Biochemist: The target is the molybdopterin synthase sulfur carrier subunit from an Actinomycetes bacterium.

Target sequence: MQQVQVHLFAGARATSSDVIEVSPGTLTSVLEQCIAKYPSLSQAIPQCAYLVNGLTCGDMEQEISAGSRVDVLPRFAGGA

Starting nanobody, numbered sequentially: EVQLVESGGGLVQPGGSLRLSCAASDYISRFFLIGWYRQAPGKGREFVAAILKRGTLVYADSVKGRFTISRDNSKNTVYLQMNSLRAEDTAVYYCAAFSPSSPGSSYWGQGTQVTVSS

Structural biologist: Every structure and outcome here is a computed prediction, not a laboratory measurement.

Biochemist: What does P100A do in the binder's CDR3?

Structural biologist: It scores above the starting design and becomes the running best. Pro100 rests against target Met60; alanine keeps that contact and adds target Pro46, although binder Val58 loses target Ile35. Removing the proline ring may let the loop settle against both nonpolar side chains.

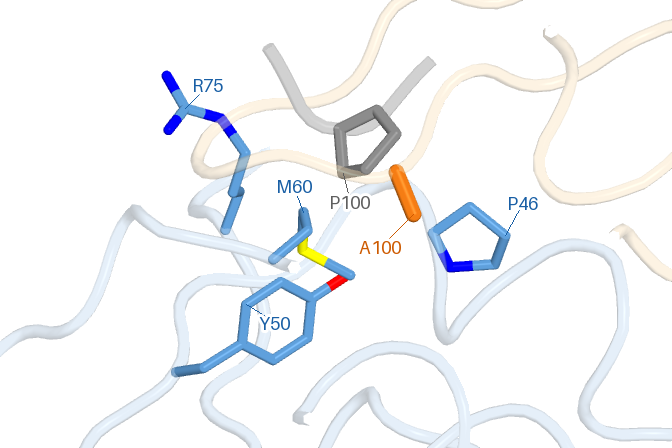
P100A, with the old side chain in gray, the new one in orange, and target Pro46, Tyr50, Met60 and Arg75 in blue. Only one of the repeated predictions is pictured each time, with dashes for its possible hydrogen bonds; the text goes by what most predictions agree on, which may be fewer bonds.

Biochemist: And R54N, in CDR2?

Structural biologist: That candidate scores far below the running best. Arg54 lies against target Ser29 and Glu32, hydrogen-bonding to the serine and, through its backbone, to the glutamate. With asparagine, the binder cannot be placed reliably, so the contacts leave the cause open.

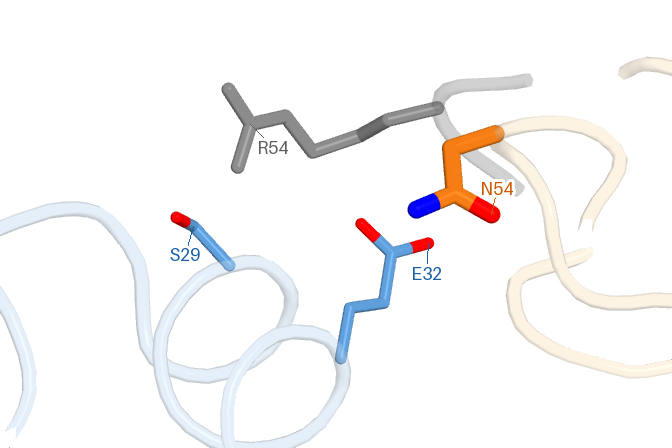
R54N beside target Ser29 and Glu32.

Biochemist: How does L52V fare in the same loop?

Structural biologist: It also scores far below the running best. Leu52 meets Glu32 and Ile35 on a target helix, while the valine variant has no dependable docking. Valine is shorter and branches nearer the backbone, so it may not reach that surface.

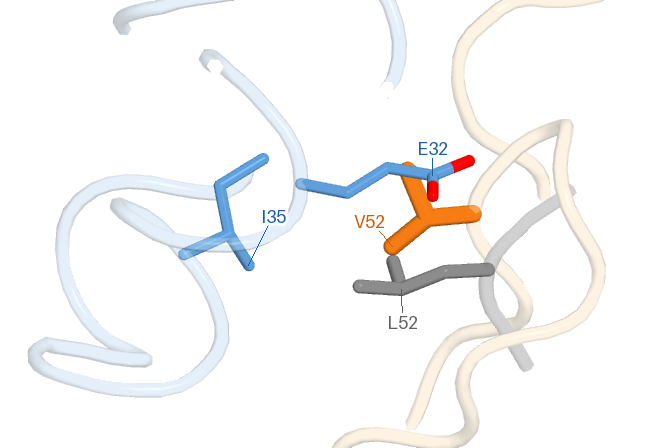
L52V with target Glu32 and Ile35.

Biochemist: What about G104P, in CDR3?

Structural biologist: This one scores above the running best and is carried forward with P100A. Gly104 only grazes target Pro46, whereas proline sits against target Gln47 and Arg75. Its ring supplies surface that glycine lacks, and it may also steady the loop by restricting the backbone.

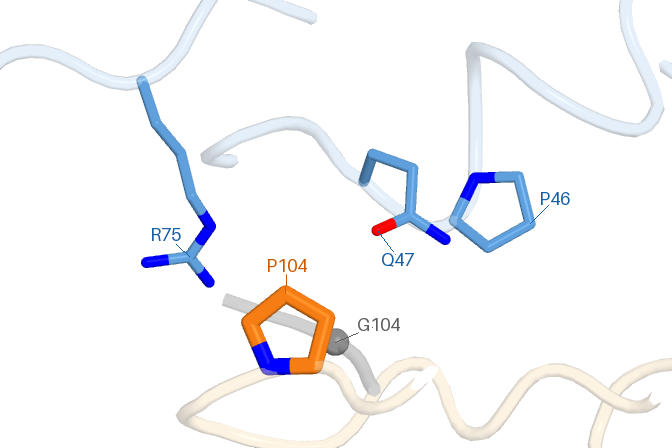
G104P near target Pro46, Gln47 and Arg75.

Biochemist: What happens with F98L, toward the start of CDR3?

Structural biologist: The candidate scores far below the running best. Phe98 covers Gln43 and Pro46 in a helical part of the target, and with leucine the modelled placement becomes uncertain. Leucine is still hydrophobic, which suggests that the ring's size or flat shape matters.

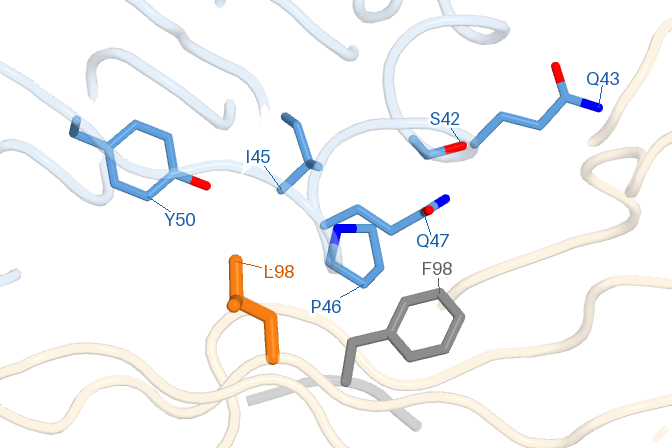
F98L among target residues including Ser42, Gln43, Pro46 and Gln47.

Biochemist: And next door, S99V?

Structural biologist: It scores far below the running best. Serine and valine alike just brush target Pro46, so the contacts don't explain the drop.

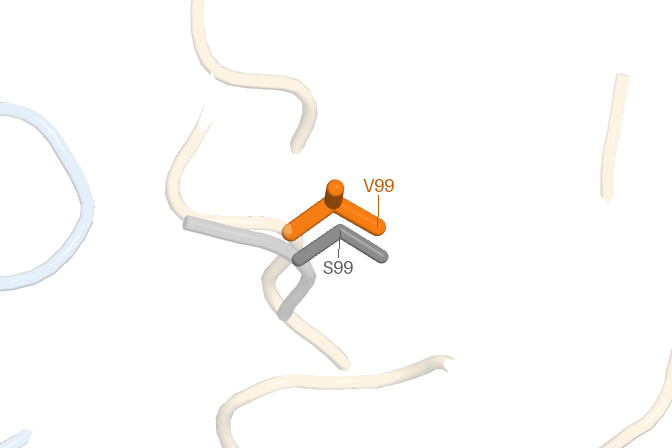
S99V, with no target residue close enough to be drawn.

Biochemist: Suppose CDR2 and CDR3 change together, with V58M/P104I.

Structural biologist: The pair scores far below the running best. Beforehand, Val58 touches target Ile35 and Pro39, and Pro104 touches target Gln47 and Arg75. Afterward there is no trustworthy arrangement to inspect, and this candidate alone cannot assign the loss to either mutation.

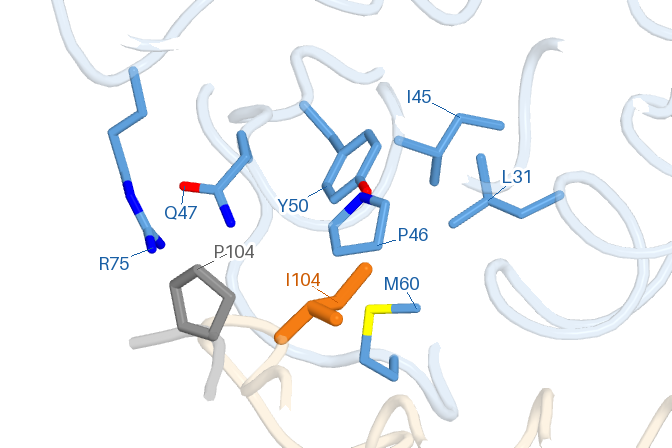
P104I from the paired candidate, with target residues including Pro46, Gln47, Tyr50 and Arg75.

Biochemist: What does P104I do by itself?

Structural biologist: Alone, it too scores far below the running best. Proline's contacts with target Gln47 and Arg75 give way to an uncertain placement. Isoleucine offers plenty of nonpolar surface, so proline's compact shape or backbone constraint is probably what counts. This mutation suffices for a large drop, leaving the effect of V58M unknown.

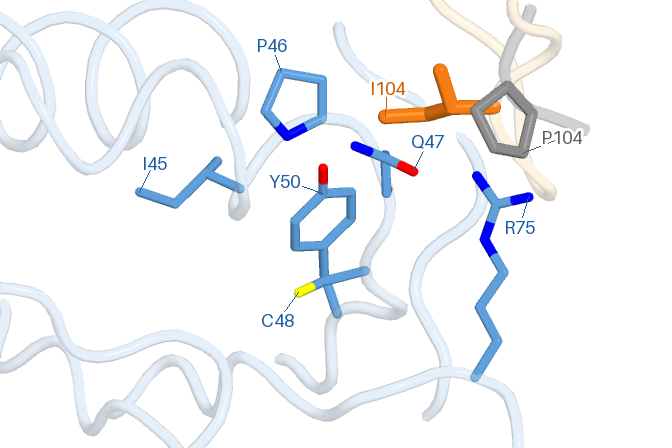
P104I alone, with target residues including Pro46, Gln47 and Arg75.

Biochemist: How about F98D?

Structural biologist: Aspartate scores far below the running best, and no convincing complex emerges. The ring that lies against target Gln43 and Pro46 is replaced by a short, charged group. That would plausibly cover less surface and be costly to remove from water.

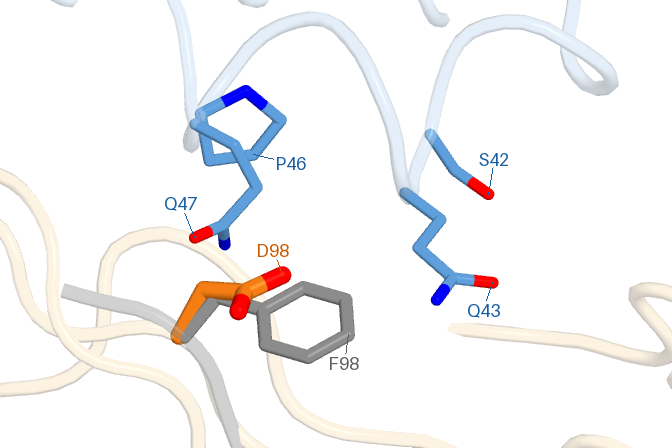
F98D laid onto the earlier design's pose, with target Ser42, Gln43, Pro46 and Gln47.

Biochemist: What comes of F32Y/S102Q, in CDR1 and CDR3?

Structural biologist: Together they score far below the running best. Binder Phe32 nestles among target Thr28, Leu31, Glu32, Ile35, Pro46 and Met60, while Ser102 only skims target Gly58 and Arg75. The variant's position on the target is unresolved. A hydroxyl in Phe32's largely nonpolar surroundings is a reasonable suspect, but the pair doesn't isolate it.

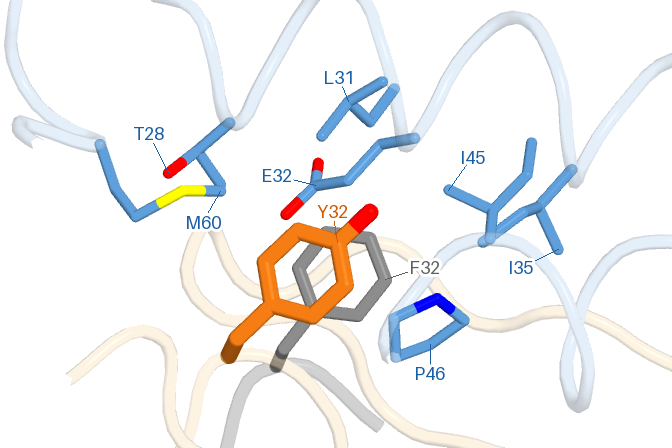
F32Y among target residues including Thr28, Leu31, Glu32, Ile35, Pro46 and Met60.

Biochemist: And R54S/A100V?

Structural biologist: That combination scores above the running best, so both mutations are kept alongside G104P. Ser54 gives up arginine's contacts with target Ser29, but retains the backbone hydrogen bond to target Glu32 and adds one from its side chain. A small hydroxyl is a natural partner for that acidic residue. Val100 meets target Pro46 and Met60 as alanine does, perhaps filling the space more fully. Elsewhere, binder Phe32 loses target Met60, and binder Leu52 loses target Ile35. Neither mutation can take the credit alone.

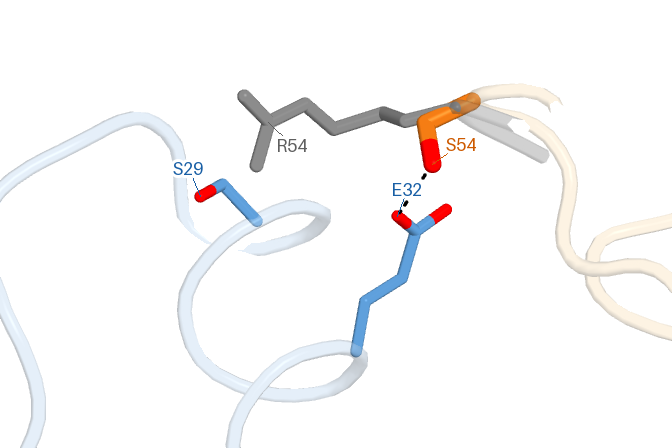
R54S beside target Ser29 and Glu32.

Biochemist: On that background, what does F32Y do alone?

Structural biologist: It scores far below the running best. Tyrosine keeps phenylalanine's contacts with target Thr28, Leu31, Glu32, Ile35 and Pro46 and adds a hydrogen bond to the Glu32 backbone, while binder Leu52 regains target Ile35. Those contacts don't account for the loss. Possibly the new bond fails to repay the cost of fitting a hydroxyl into the site and stripping away its water.

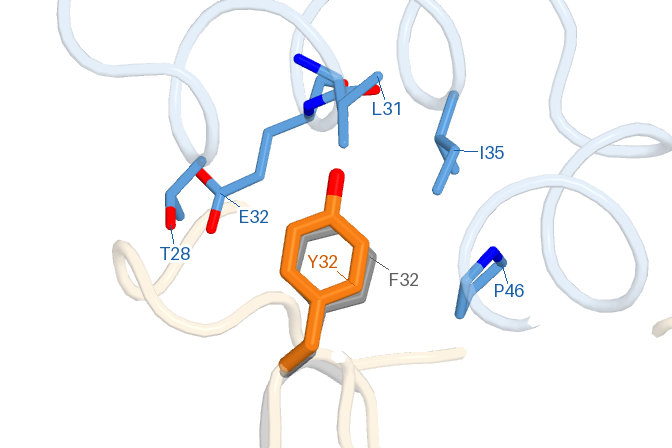
F32Y with target Thr28, Leu31, Glu32, Ile35 and Pro46.

Biochemist: Where does S102Y/P103D, in CDR3, land?

Structural biologist: About level with the running best, which stays as it is. Ser102 has only a glancing contact with target Arg75; Tyr102 leans on target Gly58, and the backbones of binder residues 101 and 102 now hydrogen-bond to Arg75. Neither proline nor aspartate at 103 engages the target steadily. The added contacts bring no clear net gain.

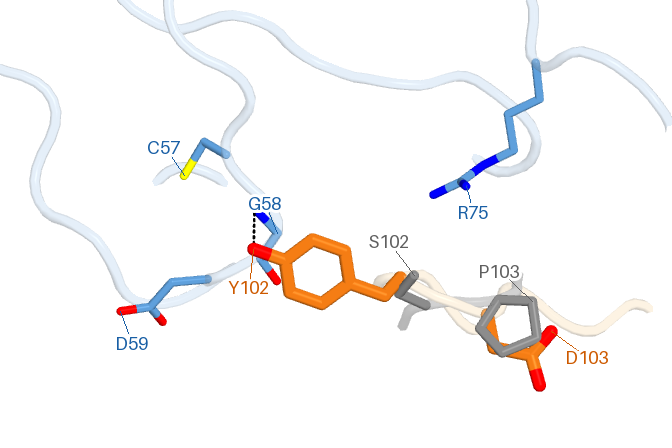
S102Y/P103D near target Cys57, Gly58, Asp59 and Arg75.

Biochemist: What is the effect of V100Y?

Structural biologist: Tyrosine here scores far below the running best. It keeps valine's contact with target Met60 but trades target Pro46 for Tyr50, and binder Leu52 regains target Ile35. The large ring may not fit where alanine and valine sit against both Pro46 and Met60.

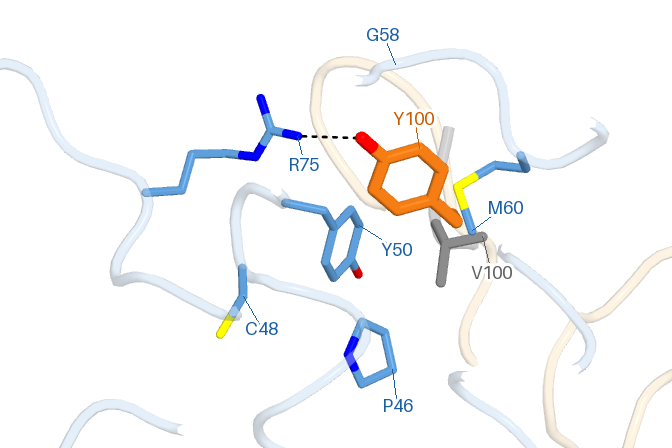
V100Y among target residues including Pro46, Tyr50 and Met60.

Biochemist: How does F98L do with Ser54 and Val100 present?

Structural biologist: It scores below the running best, a milder drop than before. Phenylalanine touches both target Gln43 and Pro46, whereas leucine holds only Pro46. That supports the idea that the broad ring is needed to span the two.

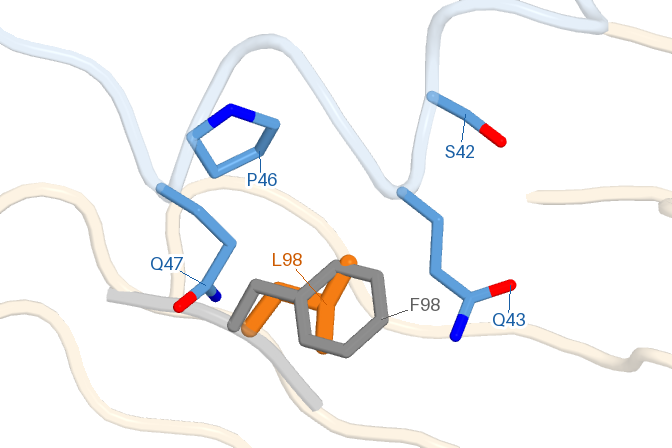
F98L with target Ser42, Gln43, Pro46 and Gln47.

Biochemist: And S99V/S102Y?

Structural biologist: The candidate roughly ties with the running best and is not carried forward. Val99 loses serine's faint contact with target Pro46, Tyr102 makes fuller contact with target Arg75 than serine does, and binder Val100 picks up target Tyr50. The earlier large penalty for S99V doesn't appear, but either Tyr102 or the changed background could be responsible.

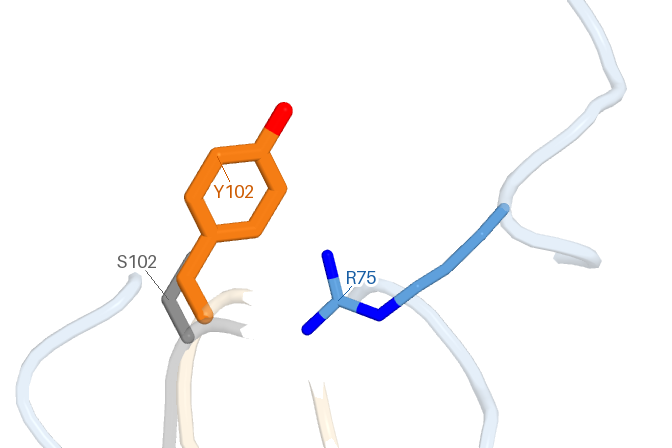
S102Y beside target Arg75.

Biochemist: Which design comes out best overall?

Structural biologist: The one carrying R54S/P100V/G104P relative to the start. It scores far above the starting design, and its predicted interface is moderately confident.

Final sequence: EVQLVESGGGLVQPGGSLRLSCAASDYISRFFLIGWYRQAPGKGREFVAAILKSGTLVYADSVKGRFTISRDNSKNTVYLQMNSLRAEDTAVYYCAAFSVSSPPSSYWGQGTQVTVSS

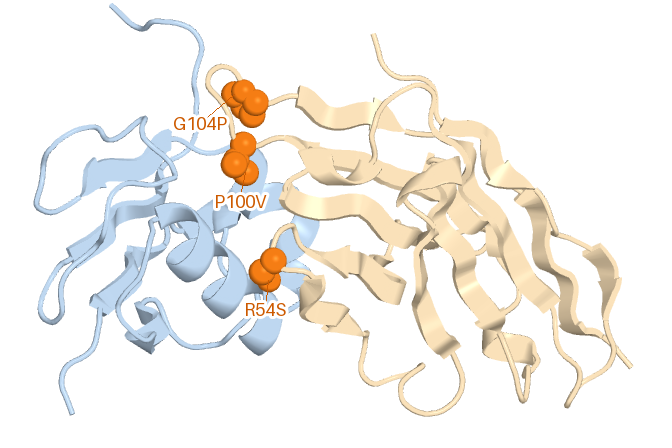
The whole final complex, with the target in pale blue, the binder in pale orange and the side chains that differ from the start as orange spheres.

Biochemist: So what does this target want from a binder?

Structural biologist: The predictions favor closely fitted nonpolar side chains over its helical surface. Binder Phe32 sits among target Thr28, Leu31, Glu32, Ile35 and Pro46, and binder Phe98 spans target Gln43 and Pro46; both positions prefer phenylalanine to the alternatives tried. CDR3 does best with a small hydrophobic residue at 100, against target Pro46 and Met60, and proline at 104, against target Gln47 and Arg75.

CDR2 gathers around target Glu32, with Leu52 against it, backbone hydrogen bonds from Lys53 and Ser54, and a further bond from the serine hydroxyl. Binder Leu33, Tyr37, Phe47, Val58 and Trp108 together cover target Ala36, Pro39, Ser42 and Gln43, though no candidate isolates their preferences.

The predictions disfavor tyrosine at binder positions 32 and 100, leucine or aspartate at 98, valine at 52, asparagine at 54 and isoleucine at 104. Valine at 99 is risky, and the candidates with extra contacts around 102 gain nothing clear. Overall, they favor side chains of a fitting size and shape over simply adding contacts.